Fitting a minibinder to a Moraxella adhesin domain

How can a small protein grip a surface where greasy side chains lie among polar and charged ones? It must cover the nonpolar patches while leaving the polar groups with partners or access to water. That is the problem at this site, built largely from strands and loops, on a Moraxella surface-adhesin protein E-like domain-containing protein.

The target sequence, which may be one domain of the protein: MKKLLAVALATVMTQQAMAVNWVWVSENNTGKYYIDLDSIQADTLVNGTPVMTAWTQAEHKQAQGVGGKKYWAAKSFRYYDCHARKFDTEFAAIYDKQGRVVDTANNPATRYSSTNWVRVIPSTPSEAELYTVCAYAN

The starting minibinder, of 84 residues: DDDDDYEVVEEEEVEYNGYTVDLTIERSPDGTRYRVTLIITKGDEVQEQEMVFVRDDDDDDDDDDDDEVLARIKFFVRLFLENL

Predicted complex (target, then binder):
């Protein structure tokens, strides 16, 4: 007697994805822009200025170019001075279309002072990011 | 007085999302600081922005380090521009 056992071995995908909370905050002609709301933190610069920090992400609609490299996404660790309406980027990574890292850079001077940070420009993704992050300020 | 000491090392004009951006990169006399001036124009609106970068002291001290620092500056400037 032949026992025909059709065991559907379900592929158990144990997904222990780290819970991040990427929320769309803005869009322009070249990309969609997100903030990880779970990453938003209050911090203090070396000079004592109170700021907010967050991880941000850009997803591009076309390939972007810098330094002879093509990229389709960027993840950035950003500082926001909510009172001065300025921001700066301490670390960023850029990614190809397959999600592989293409390049990274640091700017350790970011955490010293906000005096030379850039001001947000009205009606840009950076203003939307600042508004979103600063809504969590004390 | 710090402005008088800086030397221009790069000038560039780019267009991005309907903005015209005139970019100037200047280097301090001791080579430890770089100042980027952006003149951002769209229609009748003109804004000037400034970014400052400080050289990483991990690296060796020859002329090849200047090109690597400029590449890092352009990396962060590009990320700022994509937010326009």
């Amino acid at each position: 007697m032949k026992k025909l056992l059709a065991v559907a071995l379900a592929t158990v995908m144990t997904q222990q994805a780290m819970a991040v909370n990427w929320v769309w905050v803005s869009e322009n002609n070249t990309g969609k822009y997100y903030i990880d709301l779970d990453s938003i933190q209050a911090d203090t610069l070396v000079n004592g200025t109170p700021v907010m920090t967050a991880w941000t992400q850009a997803e591009h609609k076309q390939a972007q170019g810098v330094g002879g490299k093509k990229y389709w996404a960027a993840k950035s660790f950003r500082y926001y001075d909510c009172h001065a309406r300025k921001f700066d980027t301490e670390f960023a990574a850029i990614y190809d279309k397959q999600g592989r890292v293409v390049d990274t850079a640091n700017n350790p001077a970011t955490r010293y002072s906000s005096t030379n940070w850039v001001r947000v420009i009205p009606s840009t993704p950076s203003e939307a990011e600042l508004y979103t992050v600063c809504a969590y300020a004390n | 007085d710090d402005d008088d000491d800086y030397e221009v090392v790069e000038e560039e004009e780019v267009e991005y999302n309907g903005y015209t951006v005139d970019l100037t990169i200047e280097r301090s006399p001791d080579g430890t600081r770089y100042r980027v001036t952006l003149i951002i124009t769209k229609g009748d609106e003109v804004q000037e922005q400034e970014m400052v970068f400080v050289r990483d002291d991990d690296d060796d001290d020859d002329d090849d380090d200047d090109d690597e620092v400029l590449a890092r500056i352009k990396f962060f400037v590009r990320l700022f521009l994509e937010n326009l």

All structures here, and all verdicts on whether binding rises, falls or holds, are computed rather than measured. Each mutant is made from the current lead, the best design so far, and compared with it.

1. The binder's Asn83, at the end of its helix, rests against target Pro125. Would swapping the current lead for the Asn83 to Gly mutant improve our hit? No, it is predicted to be a lateral change, and the lead stays. Glycine gives up the proline contact but hydrogen bonds through its backbone to target Ser126, which may be an even trade.

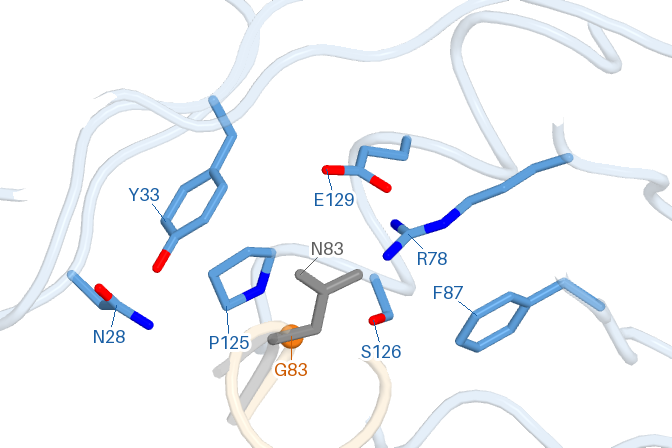
Asn83 to Gly near target Pro125 and Ser126, with the old side chain gray, the new residue orange and target residues blue. Only one of the repeated predictions is pictured each time, with dashes for its possible hydrogen bonds; the text counts only contacts that most of the models share.

2. Binder Asn17 brushes target Asn28, Asn29 and Thr30, while binder Phe76 lies against target Thr89, Ala105, Asn106 and Asn107. How does Asn17 to Gly with Phe76 to Met look for binding? Poor: predicted binding deteriorates sharply, and the pair is dropped. The mutant cannot be placed reliably on the target, so there are no new contacts to interpret, and neither mutation can be singled out.

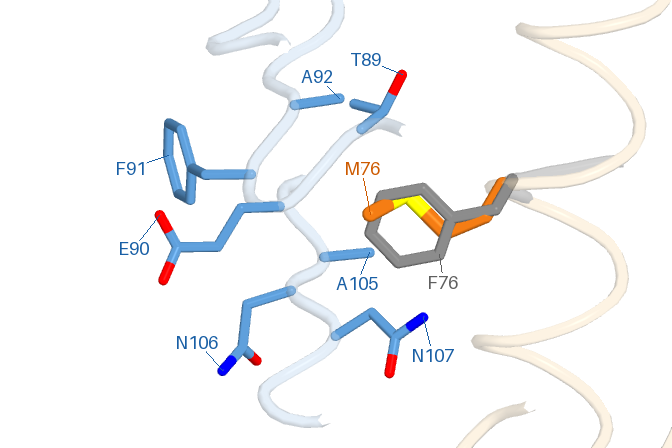
Phe76 to Met, with target Thr89, Ala105, Asn106 and Asn107.

3. Binder Tyr16 hydrogen bonds to target Thr30 and Gln64, and the side chain of binder Glu82 to target His60 and Tyr71. Is binding worse or better with Tyr16 to Trp and Glu82 to Asn? Neither; it is computed to be about the same, and the lead stands. Trp16 touches Thr30 but makes neither of tyrosine's bonds. Asn82 keeps the bond to Tyr71 and adds bonds to Thr30 and Gln64, so gains may offset losses.

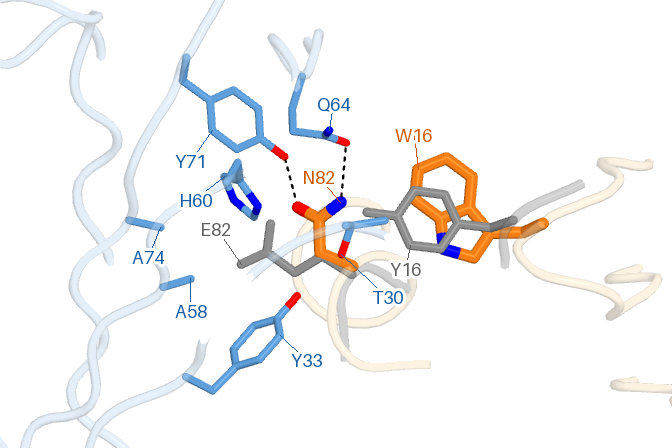
Glu82 to Asn and Tyr16 to Trp, with target Thr30, His60, Gln64 and Tyr71.

4. Binder Met51 leans on target Val118, and binder Phe76 covers the patch from target Thr89 across to Ala105. Is the interaction likely to be reinforced by Met51 to Gln and Phe76 to Tyr? No, it is predicted to be badly undermined, and both are discarded. Gln51 leaves Val118, while Tyr76 bonds to the backbone of target Asn107 but loses Ala105 and Asn106. Both mutations add polarity where nonpolar contact may matter, so either could be responsible.

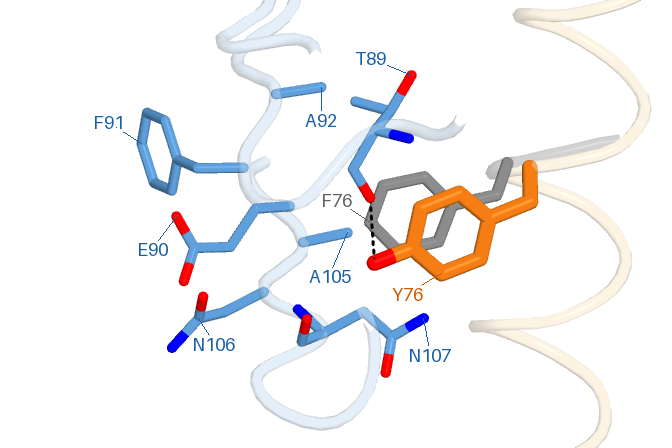
Phe76 to Tyr, with target Thr89, Ala105 and Asn107.

5. The binder's Arg78, on the helix, hydrogen bonds to target Gln64 and lies along Val66 and Tyr71. Does the Arg78 to Gln mutant bind more tightly than the current lead? Yes, it is predicted to, and it becomes the lead. Gln78 still touches both residues and now hydrogen bonds to Tyr71 in place of Gln64. A shorter, neutral side chain may be easier to settle beside these largely nonpolar neighbours.

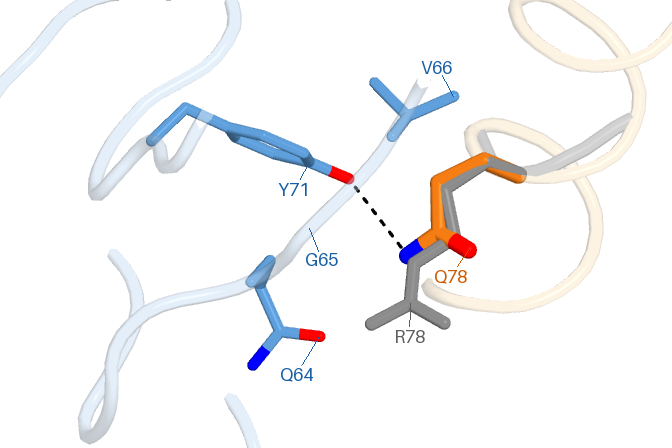
Binder Arg78 to Gln, with target Gln64, Val66 and Tyr71.

6. Binder Gln49, on the fourth strand, touches target Arg119 and hydrogen bonds to its backbone. Would trading the current lead for the Gln49 to Glu mutant improve our hit? No, the modelled change is lateral, and it is not adopted. Glu49 adds a salt bridge to Arg119 and contact with target Val118, but binder Glu48 loses its backbone bond to Arg119. That loss, or the cost of stripping water from the charges, may cancel the gain.

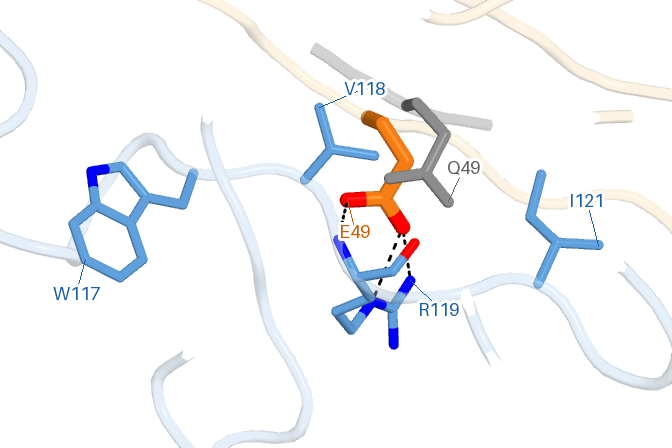
Gln49 to Glu, with target Val118 and Arg119.

7. Binder Leu79 only grazes target Ala74, Ser76, Arg78, Ala92 and Ile94, and binder Gln49 still sits against target Arg119. How does Leu79 to Met together with Gln49 to Glu look for binding? Promising: predicted binding improves, and both enter the lead. Met79 settles onto Ala92 and Ile94, and its backbone bonds to the target's Arg78, which also gains a salt bridge with binder Glu82. Glu49 again pairs with Arg119, but alone it changed little, so the gain probably comes from flexible methionine fitting where branched leucine falls short.

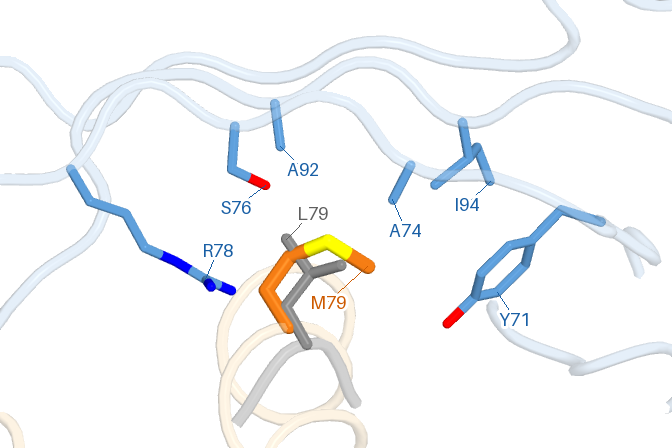
Leu79 to Met, with target Ala74, Arg78, Ala92 and Ile94.

8. Binder Glu50 skims target Asn116, Trp117 and Val118, while binder Phe76 occupies its usual patch, here including target Glu90. Is binding worse or better with Glu50 to Leu and Phe76 to Ala? Worse, by prediction, so the lead is unchanged. Leu50 merely brushes Asn116, Ala76 makes no lasting contact, and binder Glu49 loses its bond to the backbone of target Arg119. The missing ring is the natural suspect, though this pair alone cannot establish that.

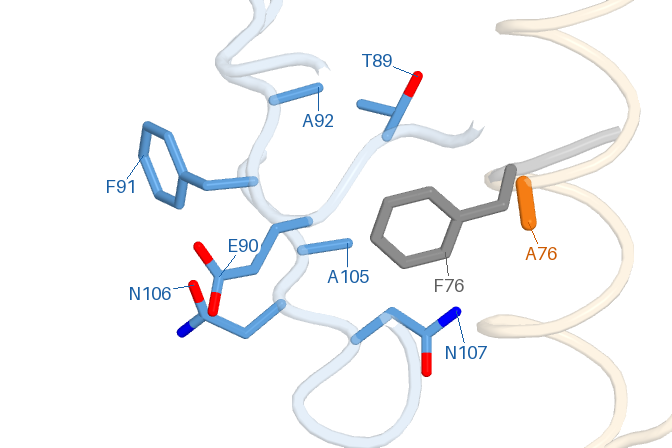
Phe76 to Ala, with target Thr89, Glu90 and Ala105.

9. The ring of binder Phe76 spans target Thr89, Glu90 and Ala105 through Asn107. Is the interaction likely to be reinforced by Phe76 to Ala alone? No, it is expected to be severely undermined, and the mutant is set aside. Alanine's methyl group finds no steady partner, which suggests that the broad ring is an anchor. The contacts do not explain why the loss is milder when Leu50 is also present.

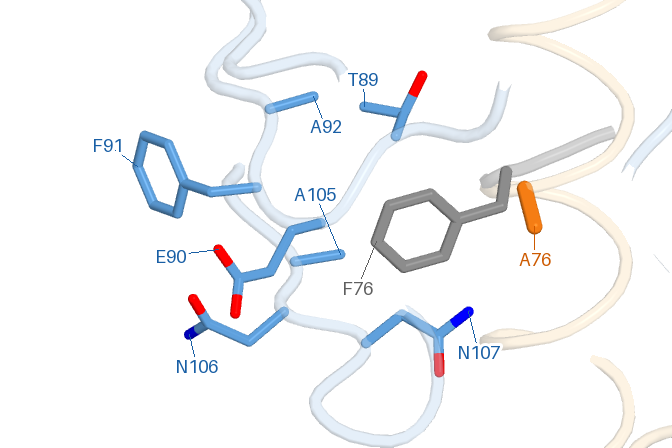
Phe76 to Ala, with target Thr89, Glu90, Asn106 and Asn107.

10. In the current lead, the binder's loop residue Asn17 hydrogen bonds to target Thr30, and its Gln47 touches target Ile121. Does a mutant with Asn17 to His and Gln47 to Val bind more tightly? No, far less tightly in the prediction, and it is rejected. His17 bonds to target Asn28 and Thr30, but binder Tyr16 loses its hold on Thr30, and Val47 has no stable contact. Either loss may outweigh the new bonding.

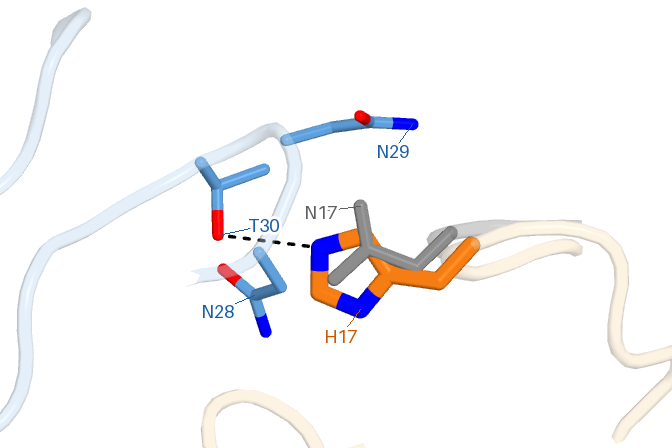
Asn17 to His, with target Asn28, Asn29 and Thr30.

11. Binder Tyr16, on the first strand, lies against target Thr30 and hydrogen bonds to it and to Gln64. Would replacing the current lead with the Tyr16 to Trp mutant improve our hit? No, it is a predicted setback, so tyrosine stays. Trp16 touches both residues but bonds to neither, suggesting that extra bulk cannot replace a well-placed polar group. In the third mutant, Asn82 may have masked this cost.

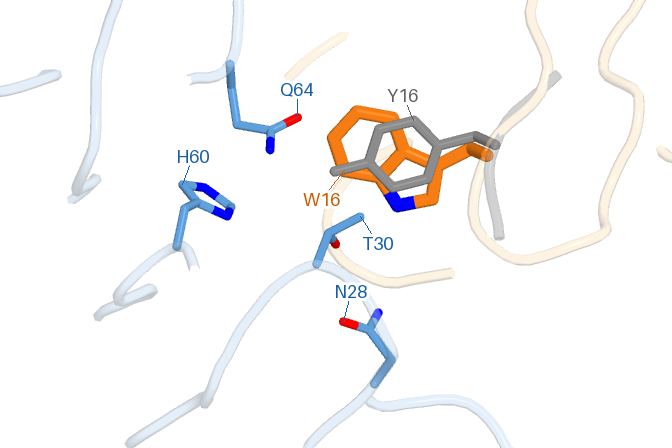
Tyr16 to Trp, with target Asn28, Thr30 and Gln64.

12. Asp57 and Asp58 sit in an acidic loop of the binder, with no lasting target contact. How does Asp57 to Val with Asp58 to Ile look for binding? Promising: computed binding improves, and both are carried forward. Val57 meets target Pro108 and Ala109, and Ile58 lies against target Asn107. Nonpolar side chains shed water more readily than aspartates, which probably lets the loop extend the interface, although their separate contributions are unknown.

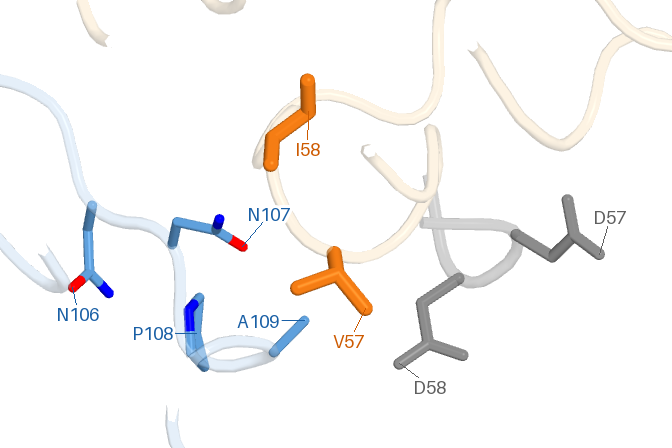
Asp57 to Val and Asp58 to Ile, with the old binder laid onto the new pose beside target Asn107, Pro108 and Ala109.

13. Binder Arg72 now only skirts target Asp103, Thr104 and Ala105, while Phe76, a helical turn away, still covers its patch. Is binding worse or better with Arg72 to Leu and Phe76 to Asn? Worse, as modelled, and neither is kept. Leu72 reaches Ala105, but Asn76 has only glancing contact with target Thr89 and Asn107, and binder Ile58 loses Asn107. This fits a need for the ring, though Leu72 may share the blame.

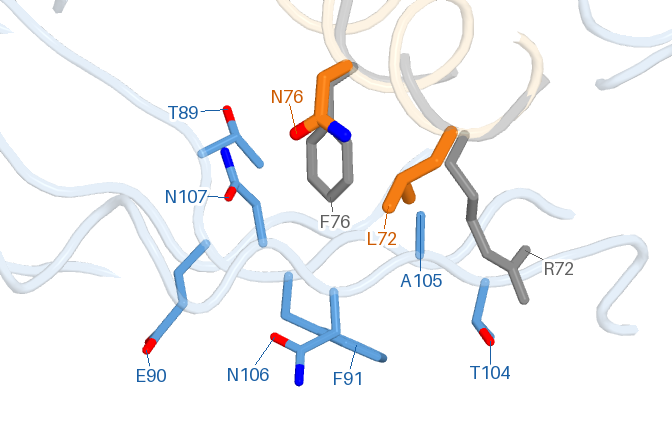
Phe76 to Asn and Arg72 to Leu, with target Thr89, Ala105 and Asn107.

14. Binder Glu45 has no steady partner, whereas binder Asn83 now hydrogen bonds to target Arg78 and Glu129 and, backbone to backbone, to Ser126. Is the interaction likely to be reinforced by Glu45 to Asp and Asn83 to Gly? No, it is predicted to be left much as is, and the lead holds. Asp45 stays unengaged. Gly83 loses the bonds to Arg78 and Glu129, but its backbone bonds to target Thr124 and Ser126, perhaps in compensation.

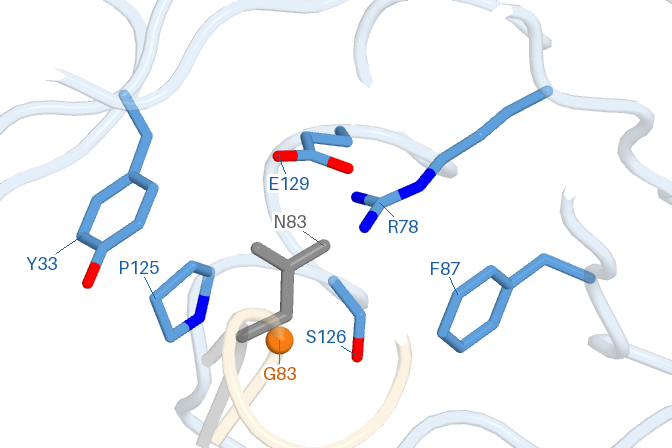
Asn83 to Gly, with target Arg78, Ser126 and Glu129.

15. Binder Tyr16 both touches and hydrogen bonds to target Thr30 and Gln64. Does the Tyr16 to His mutant bind more tightly than the current lead? No, about as tightly by computation, so tyrosine remains. His16 lets go of Gln64 but keeps the contact and bond with Thr30. Since tryptophan loses that bond, Thr30 looks like the more important partner.

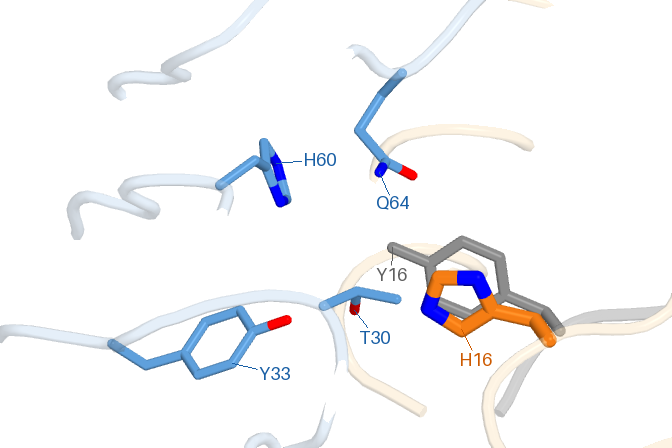
Tyr16 to His, with target Thr30 and Gln64.

16. Binder Glu82 hydrogen bonds to target His60 and Tyr71 and forms a salt bridge with the target's Arg78. Would exchanging the current lead for the Glu82 to Ile mutant improve our hit? No, the prediction is a lateral move, and glutamate is retained. Ile82 loses those polar links yet still rests on His60 and keeps a backbone bond to target Tyr33. The charged group's bonds may do little more than repay the cost of removing its water.

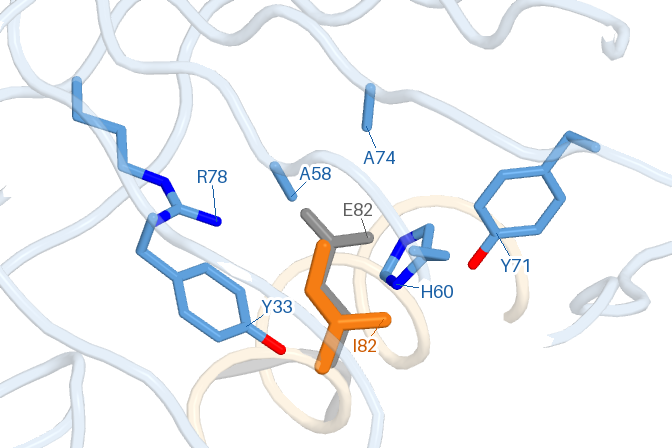
Glu82 to Ile, with target Tyr33, His60, Tyr71 and Arg78.

17. Binder Asn83 still bonds to target Arg78, Ser126 and Glu129. How does Asn83 to Gly, on its own in this lead, look for binding? Unremarkable, with predicted binding essentially unchanged, and it is not taken up. Gly83 again bonds through its backbone to target Thr124 and Ser126, while binder Tyr16 loses target Gln64 and binder Glu82 its bond to target Tyr33. As in the earlier glycine mutants at this position, the backbone seems able to do the job.

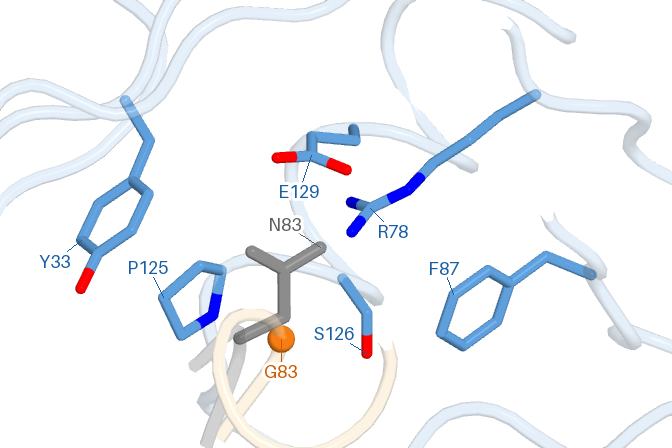
Asn83 to Gly, with target Tyr33, Arg78, Ser126 and Glu129.

The best design overall is the twelfth mutant, which carries Gln49 to Glu, Asp57 to Val, Asp58 to Ile, Arg78 to Gln and Leu79 to Met. It is predicted to bind far better than the start, and its interface is modelled with confidence.

Its sequence: DDDDDYEVVEEEEVEYNGYTVDLTIERSPDGTRYRVTLIITKGDEVQEEEMVFVRDVIDDDDDDDDDEVLARIKFFVQMFLENL

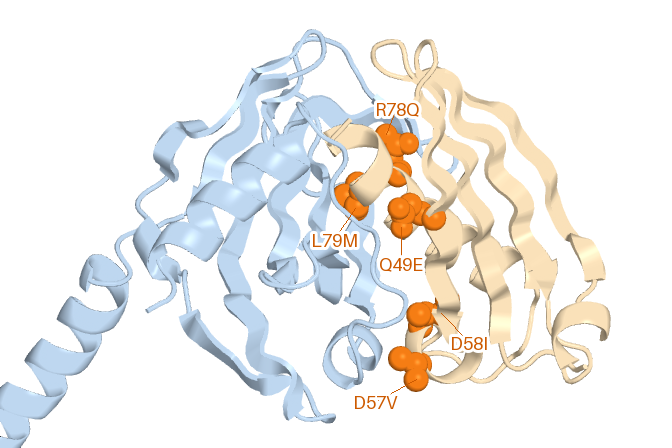
The whole final complex, with the target pale blue, the binder pale orange and side chains that differ from the start as orange spheres.

What does this target want from a binder? The predictions favor a helix with a nonpolar face: Phe76 over target Thr89 and Ala105 through Asn107, and Met79 reaching target Ala92 and Ile94. Binder Phe75 and Phe80 extend that face, though neither is tested by mutation. Beside target Val66 and Tyr71, neutral glutamine is preferred to arginine at binder position 78, and a nonpolar pair at positions 57 and 58 widens the interface toward target Asn107, Pro108 and Ala109.

At binder position 16, the predictions favor a ring that can hydrogen bond to target Thr30, either tyrosine or histidine. Binder positions 82 and 83 tolerate quite different residues, with backbone bonds persisting, and position 49 accepts glutamine or glutamate. They argue against replacing Phe76, since every mutant lacking it fares worse, against tryptophan alone at 16, and against combining His17 with Val47. They also discourage judging a design by its salt bridges: adding one at position 49 or removing one at 82 leaves predicted binding about where it was.